# Fitting an antibody to a charged face of a CHRD domain

Arginines and a lysine ring this site, inviting acidic partners, yet between them lie a tryptophan and polar loops that call for close packing and well-aimed hydrogen bonds. How should an antibody divide its surface between these demands?

The target is a CHRD domain-containing protein from a Balneolaceae bacterium, possibly just one domain of it. Every structure and binding effect here is a computer prediction, not a measurement.

Target: MKKITIAFTLSFIISMAGFGQATYNVALTGIEHVPPVGTPAFGNLEVWFDSDTLYVRGTFTDLVGQYWAGHIHFGEPGKTGNRLFRLKADLNENQREGSFHESENKFALRPAQRQALRNGNLYIVISSHRHQMGEIRGQIPRM

Starting antibody Fv: VH: EVQLVESGGGLVQPGGSLRLSCAASGFTFTNYSIHWVRQAPGKGLEWVGLIFPDDDYTIYDPKFQDRATISADNSKNTAYLQMNSLRAEDTAVYYCARLKGKRFDYWGQGTLVTVSS VL: DIQMTQSPSSLSASVGDRVTITCRASRDIDDFLNWYQQKPGKAPKVLIYYADELAEGVPSRFSGSGSGTDYTLTISSLQPEDFATYYCLQDDLYPLTFGQGTKVEIK

Here is the predicted structure of the unmutated complex.
Amino acid sequence: MKKITIAFTLSFIISMAGFGQATYNVALTGIEHVPPVGTPAFGNLEVWFDSDTLYVRGTFTDLVGQYWAGHIHFGEPGKTGNRLFRLKADLNENQREGSFHESENKFALRPAQRQALRNGNLYIVISSHRHQMGEIRGQIPRM
Amino acid sequence: EVQLVESGGGLVQPGGSLRLSCAASGFTFTNYSIHWVRQAPGKGLEWVGLIFPDDDYTIYDPKFQDRATISADNSKNTAYLQMNSLRAEDTAVYYCARLKGKRFDYWGQGTLVTVSS
Amino acid sequence: DIQMTQSPSSLSASVGDRVTITCRASRDIDDFLNWYQQKPGKAPKVLIYYADELAEGVPSRFSGSGSGTDYTLTISSLQPEDFATYYCLQDDLYPLTFGQGTKVEIK
Repeated sequence: MKKITIAFTLSFIISMAGFGQATYNVALTGIEHVPPVGTPAFGNLEVWFDSDTLYVRGTFTDLVGQYWAGHIHFGEPGKTGNRLFRLKADLNENQREGSFHESENKFALRPAQRQALRNGNLYIVISSHRHQMGEIRGQIPRM
Repeated sequence: EVQLVESGGGLVQPGGSLRLSCAASGFTFTNYSIHWVRQAPGKGLEWVGLIFPDDDYTIYDPKFQDRATISADNSKNTAYLQMNSLRAEDTAVYYCARLKGKRFDYWGQGTLVTVSS
Repeated sequence: DIQMTQSPSSLSASVGDRVTITCRASRDIDDFLNWYQQKPGKAPKVLIYYADELAEGVPSRFSGSGSGTDYTLTISSLQPEDFATYYCLQDDLYPLTFGQGTKVEIK
């Protein structure tokens, strides 16, 4: 049997649980923020592009403060740039953790934005009331 | 059932001080920021500041920063607003509200503070 | 600080009318905008958050729209219980700031 392929097991291999599109993992950490933030918070997101639309889903945990906002920004790794899209989160009762659902986090890209995605020049930030400019960050890989 | 109840309003002379209370019930107090919002008679809403009770982190509108103190007693599920050096323009109904997600989903009934000689 | 300017400051309307209220931010607030309803002697009640998301239990005749600096609350068919004062709030950056309010009165 196709043990490695099968079907999708990678821990996700091609992680193609029925999609036909590649999905990419984006880990959000305080170390990746600019400037770095000391925090136990962590985001485990999946991102993919289909037709003209970028999709985001996943979870985050352990913000040191109450969730404030999530955004996609323009920016090279290690740089900062303007915010581009606002994410919508569903928060747990503990307002320091929650999830993004792709039905609410889908973004049609204009040509310049699509080019930024191809170049790996988009990143995700989650902020909290204590870190209003951002607590955790992760770079969206090239697609 | 989520409830917020303000108390401690009343008549105060100019230059005086007052401490308002916001008693919370029906939710885990330390999970949510508690915000203070005031409204002068016949006027609009004005945000004063917040506390996140889990770590006592506070943020204030700068115009109140040197005479307002927001605090919490987690054993009593209660937030406080201390206002000093009160003036006539501080006459208002003072509300506390819970922030859930990106909205104030529950508010108290308000407590009236009147600053008059 | 981000300044929020509402217009109009008041309006008169009849039951069944379509009502629009606008709110302008002094800078881009990225859809971090709430709409609140307040009746005399009562605390405010959230209607809309994220500029266009209806809060739980709010009738579908209320809707929000806009982006960037310009936002609109629409009541598609005004009901007797909708005569109130309406406030926008930006929750993009602290300090949080409200618009000055729009009083909706019966004509």

Numbering runs sequentially along each chain. Antibody residues are labelled heavy or light, and unlabelled residues belong to the target. Each design edits the current lead, initially the starting antibody.

## The aromatic contacts

We begin with light D28→G and light Y94→F. The aspartate grazes R83, while the tyrosine rests against W68, H129 and Q132. In a word, the prediction is neutral, so the lead stays. Phenylalanine loses H129 but keeps the other two, suggesting that the ring matters more than its hydroxyl.

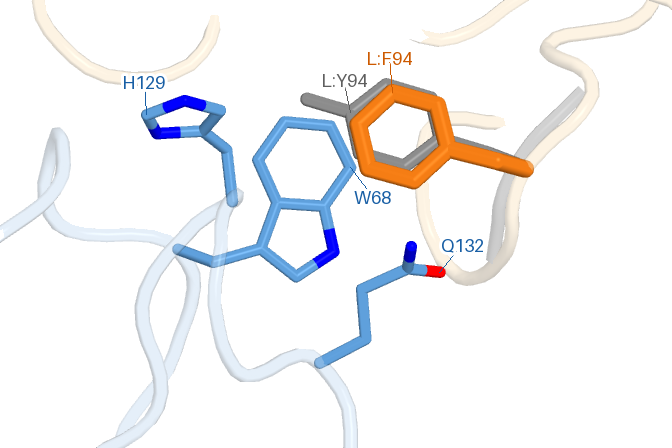
Light Y94→F beside W68, H129 and Q132, with the old side chain gray, the new one orange and the target blue. Only one of the repeated predictions is pictured each time, with dashes for its possible hydrogen bonds; the text counts only contacts that most of the models share.

Next come heavy F52→Y, heavy G101→D and light D31→Y. The phenylalanine lies against G65, Q66, R96 and H129, the glycine backbone hydrogen-bonds to Q95, and the aspartate pairs with R86. The predicted consequence for complex formation is a large loss. Heavy Y52 adds a bond to the Q66 backbone and heavy D101 still reaches Q95, but light Y31 merely leans on R86. The missing salt bridge may contribute.

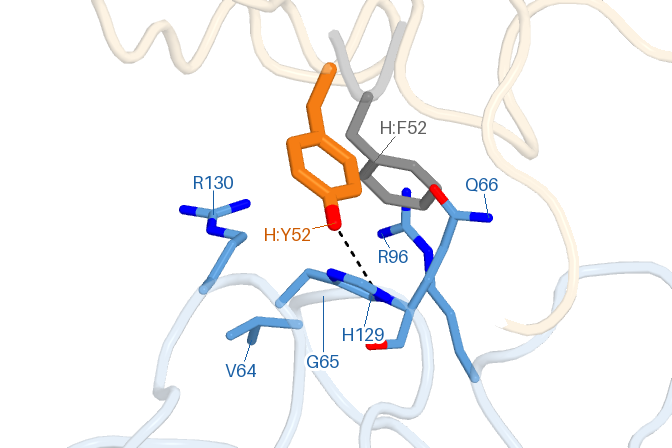
Heavy F52→Y with G65, Q66, R96, H129 and R130.

Light F32→Y and light L93→F alter a ring nestled against A69, H71 and R86, and a leucine brushing W68, Q132 and M133. Modelled binding comes out stronger, and this becomes the current lead. The new hydroxyl bonds to H71, while light F93 skims W68 and R83. The extra bond is a plausible explanation, but neither edit is tested alone.

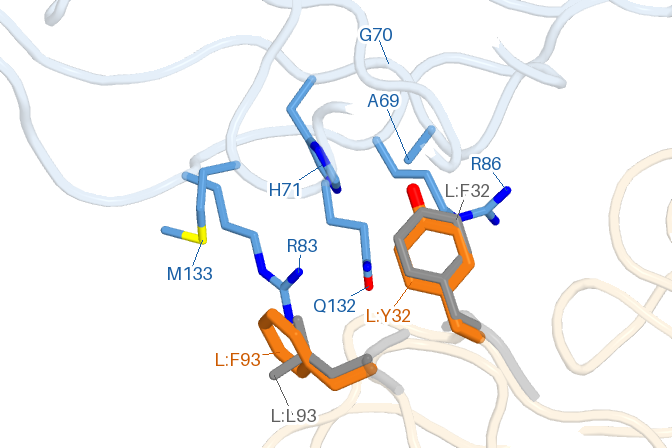
Light F32→Y and light L93→F near A69, H71, R83, R86, Q132 and M133.

## Around Q66 and R130

Heavy Y32→H, heavy S33→Y and heavy Y57→W replace a ring on Q95, a serine bonded twice to Q66, and a ring on H129 and R130. The combination seems to hurt predicted binding badly. No reliable pose emerges, so any cause is a guess, though tyrosine may simply not fit the serine's space.

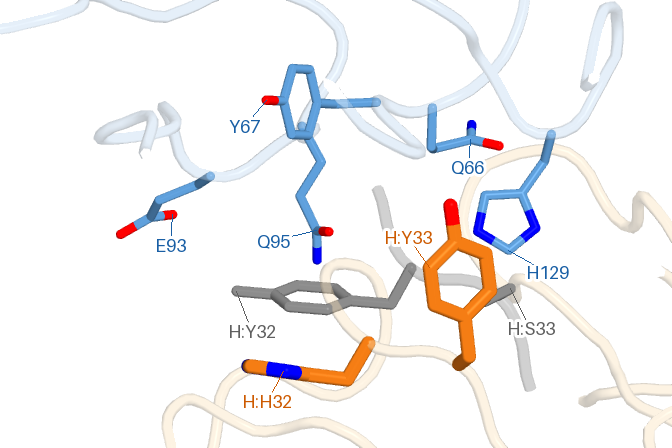
Heavy S33→Y and heavy Y32→H near Q66, Y67, E93, Q95 and H129.

Heavy L99→R changes a residue whose backbone bonds to Q66 and Q95, and light D31→T changes the partner of R86. The one-word forecast is worse. Arginine settles on W68 without those backbone bonds, and heavy S33 also lets go of Q66. Threonine offers R86 a hydrogen bond but no charge. Either loss could be responsible.

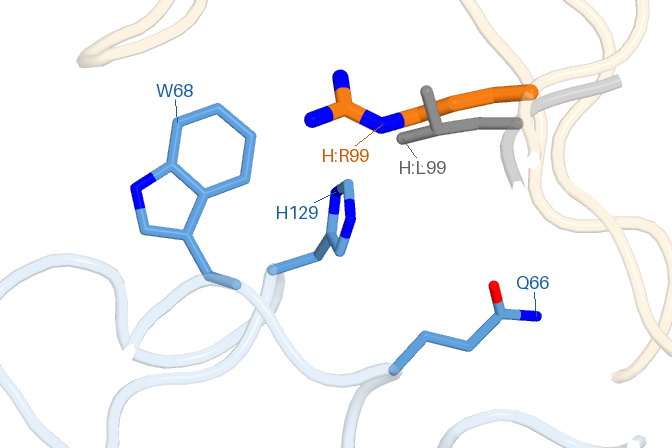
Heavy L99→R with Q66, W68 and H129.

Heavy L99→P revisits that position alongside light D30→G and light Y50→H. The aspartate engages H71, R83 and R86, and the tyrosine lies on R86. The computed effect on the complex is a large loss. Histidine bonds to R86, but glycine hardly reaches the target, proline makes no lasting contact, and heavy S33 again releases Q66. Both replacements of heavy L99 thus accompany a disrupted Q66 network, hinting that leucine supports it.

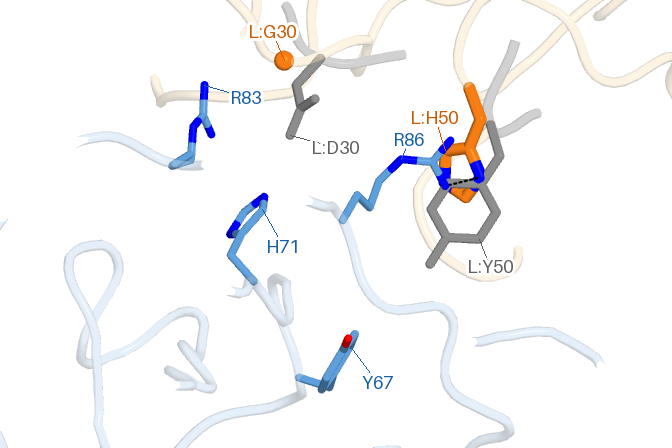
Light D30→G and light Y50→H near Y67, H71, R83 and R86.

Heavy Y57→S, light E53→F and light L96→F alter the ring on H129 and R130, a salt bridge to K88, and a leucine against W68. Predicted binding comes out far weaker. The model finds no dependable pose. Removing both a broad ring and a charge pair could be costly, but there are no contacts to confirm it.

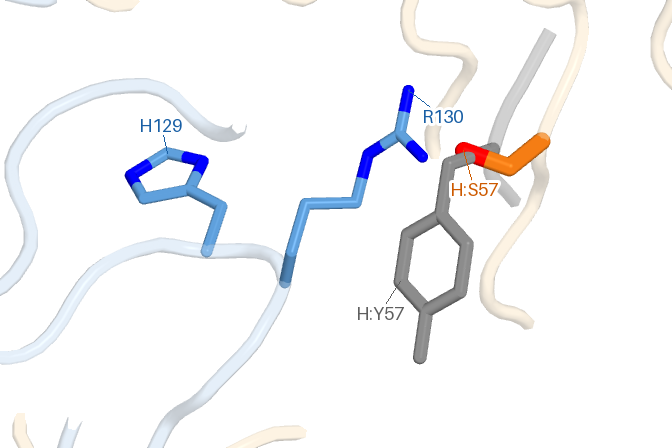
Heavy Y57→S beside H129 and R130.

## The R83 to R86 stretch and the N94 loop

Light D30→M stands alone. The aspartate hydrogen-bonds to H71, forms a salt bridge with R83 and bonds to R86 through its backbone. The edit seems to help predicted binding, and it joins the current lead. Methionine keeps the backbone bond and lies along R83, F85 and R86, while light F93 now packs against R83. Arginine has a hydrocarbon stem, and covering this greasy stretch apparently outweighs an ion pair.

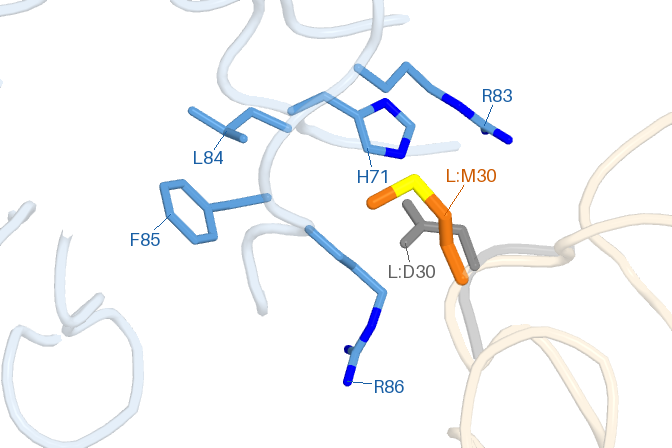
Light D30→M with H71, R83, L84, F85 and R86.

Heavy N31→I and light D31→K change an asparagine that touches E93 and N94 and bonds to Q95 by its backbone, plus the acid facing R86. Summed up, the prediction is worse. Isoleucine loses N94, lysine scarcely meets R86, and heavy S33 parts from Q66. Placing a positive charge beside arginine is a likely liability.

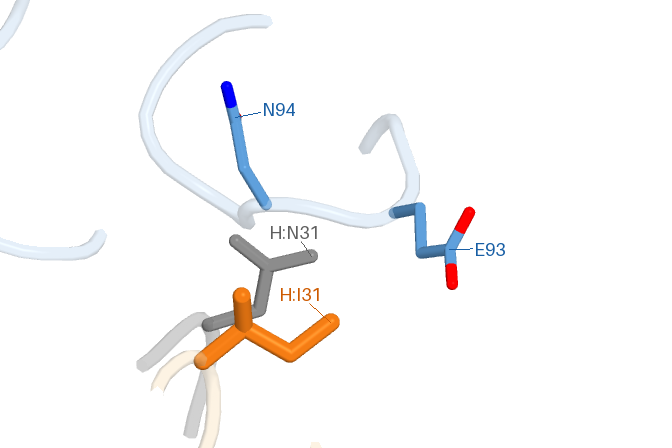
Heavy N31→I beside E93 and N94.

## The G65 loop and the middle of the site

Heavy F52→Q and heavy P53→S replace the ring against G65, Q66, R96 and H129, and a proline with no persistent contact. The modelled consequence is no real difference, leaving the lead unchanged. Glutamine bonds to the Q66 backbone, perhaps offsetting the lost packing, and serine stays out of contact.

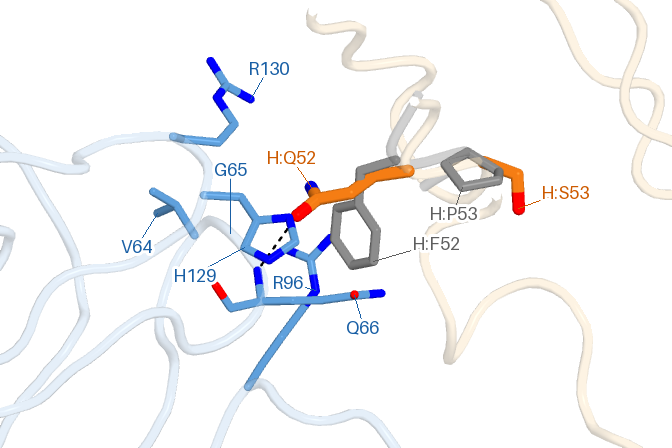
Heavy F52→Q and heavy P53→S near G65, Q66, R96, H129 and R130.

Heavy G101→W, light D31→K and light D92→M alter the glycine bonded to Q95 and the acids paired with R86 and R83. Light D92 also bonds to W68 through its backbone. Binding is computed to be far weaker, with no trustworthy pose. Crowding from tryptophan and the removal of two salt bridges are both possible causes.

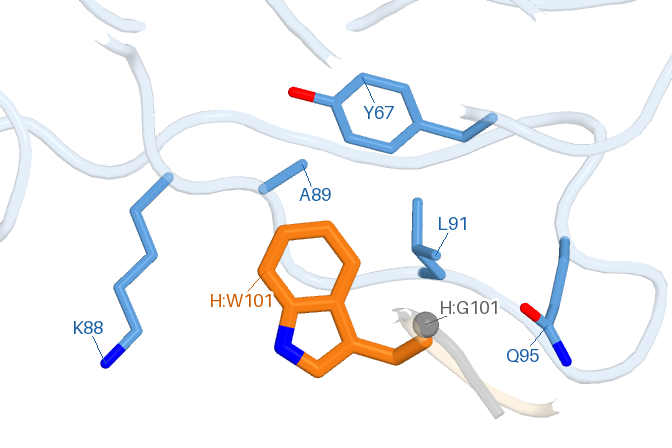
Heavy G101→W near Y67, K88, A89, L91 and Q95.

Now heavy F52→Q appears by itself, again replacing the ring beside G65 and Q66. It seems to do nothing to predicted binding, and the lead stays. Glutamine touches G65 and H129 and bonds to the Q66 backbone, so an aromatic looks optional here. The light D31 salt bridge also disappears, a warning against treating it as indispensable.

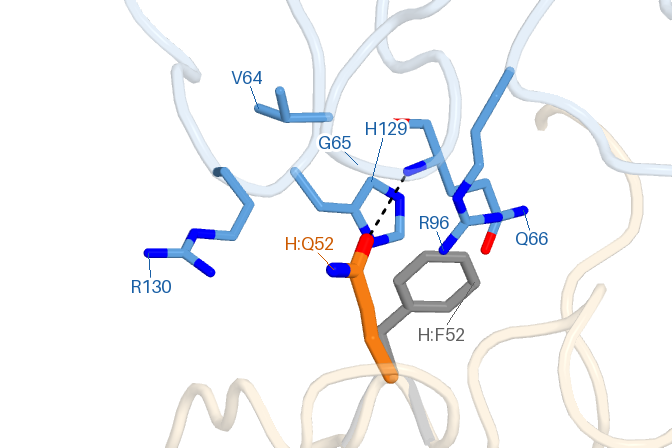
Heavy F52→Q with V64, G65, Q66, R96, H129 and R130.

Heavy F52→Q then combines with light Y32→F, which removes the hydroxyl bonded to H71, and light E53→D, which shortens the acid paired with K88. In a word, the forecast is better, and all three enter the current lead. Glutamine bonds to Q66 as before, light F32 keeps its packing, and light D53 holds K88, though it sits near the like-charged E104. Light M30 trades R86 for L84, and light Y94 bonds to H129.

Since glutamine alone is neutral, the light edits or the combination probably account for the gain. The H71 bond is evidently dispensable.

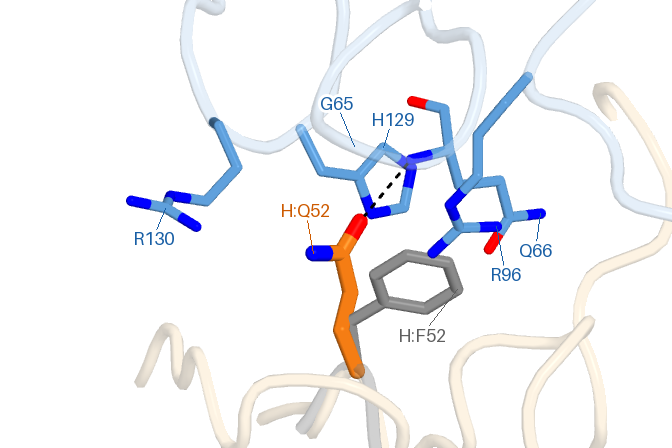
Heavy F52→Q among G65, Q66, R96, H129 and R130.

## K88 and the outer rim

Heavy Y32→F and light Y50→R change tyrosines resting on Q95 and, in this lead, K88. The predicted result for the complex is a large loss. Phenylalanine keeps the Q95 contact, while arginine brings its positive charge up against K88. Repulsion is the natural suspect, although the edits are not separated.

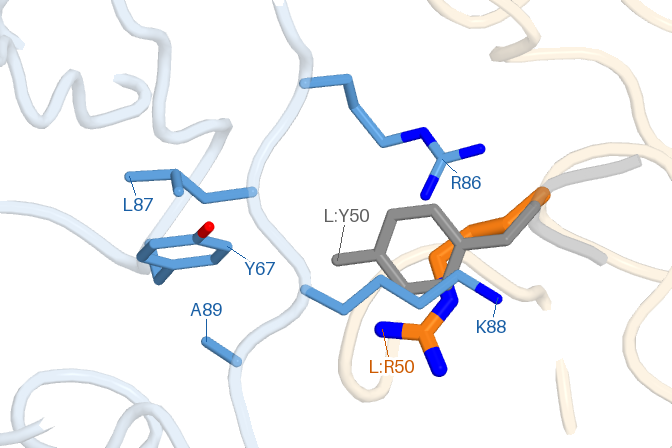
Light Y50→R near Y67, R86, L87, K88 and A89.

Heavy Y57→H, light Y50→E and light L96→F replace side chains touching R130, K88 and W68, respectively. Modelled binding comes out much weaker. Histidine and phenylalanine keep their partners, but glutamate only grazes R86, L87 and K88, and light D92 loses its bond to W68. With either charge at light 50 appearing in a poor design, the ring's packing may be what counts. The larger light F96 could also disturb the fit.

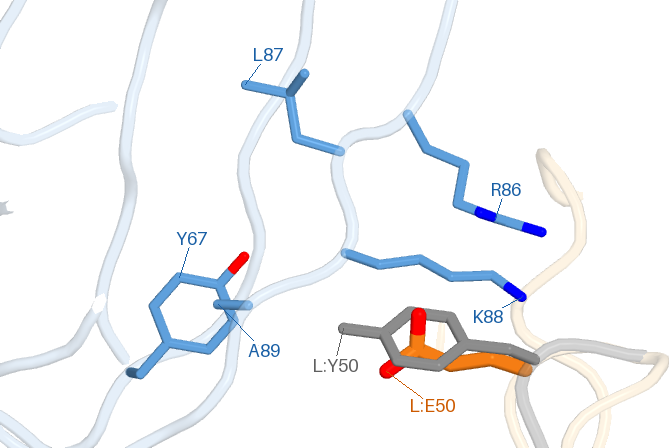
Light Y50→E near Y67, R86, L87, K88 and A89.

Heavy N31→Y and heavy Y57→F alter an asparagine contacting E93, N94 and Q95, and the tyrosine on R130. The pair seems to leave predicted binding unchanged, so the lead holds. Heavy Y31 packs on E93 and N94 and moves its backbone bond to R96, while heavy F57 covers H129 and R130. The preserved packing probably explains the tolerance.

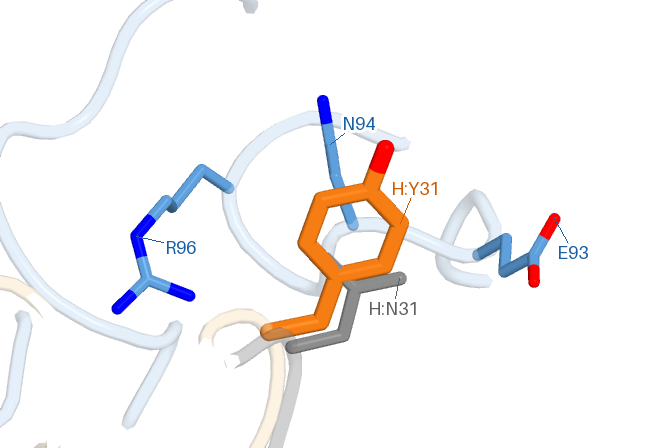
Heavy N31→Y beside E93, N94 and R96.

## What this surface asks for

The best design overall carries heavy F52→Q with light D30→M, E53→D and L93→F. It is predicted to bind far better than the start, with a confidently modelled interface.

Final antibody: VH: EVQLVESGGGLVQPGGSLRLSCAASGFTFTNYSIHWVRQAPGKGLEWVGLIQPDDDYTIYDPKFQDRATISADNSKNTAYLQMNSLRAEDTAVYYCARLKGKRFDYWGQGTLVTVSS VL: DIQMTQSPSSLSASVGDRVTITCRASRDIMDFLNWYQQKPGKAPKVLIYYADDLAEGVPSRFSGSGSGTDYTLTISSLQPEDFATYYCLQDDFYPLTFGQGTKVEIK

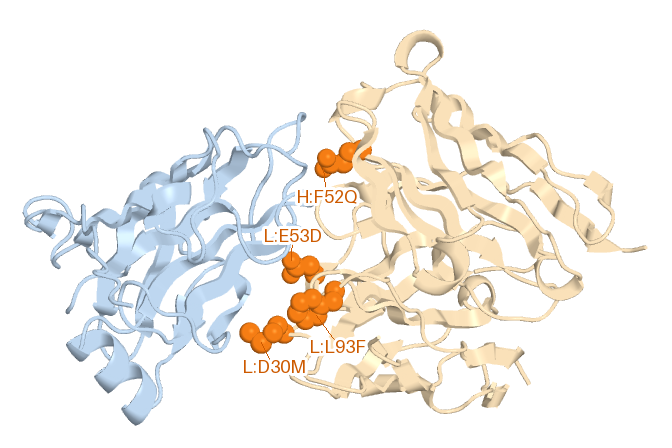
The final complex, with the target pale blue, the antibody pale orange and side chains that differ from the start as orange spheres.

The predictions favor a hydrophobic side chain along R83, L84 and F85, and methionine at light 30 is the only edit shown to help alone. They also favor rings at light 32 against H71, light 50 against K88, light 94 against W68 and heavy 57 against R130, with leucine at light 96. Heavy 52 accepts phenylalanine or glutamine.

Around Q66 and Q95, the better-ranked designs keep small heavy S33 and G101 beside heavy L99, preserving the hydrogen bonds. They also keep acids facing the basic rim: heavy D54 at R96, heavy D55 at R130, light D31 at R86, light D92 at R83, and light D52 and D53 at K88.

The changes to avoid, judging from designs with several edits, are positive charges beside R86 or K88, loss of the light 50 ring, and bulk or proline that unsettles the Q66 network.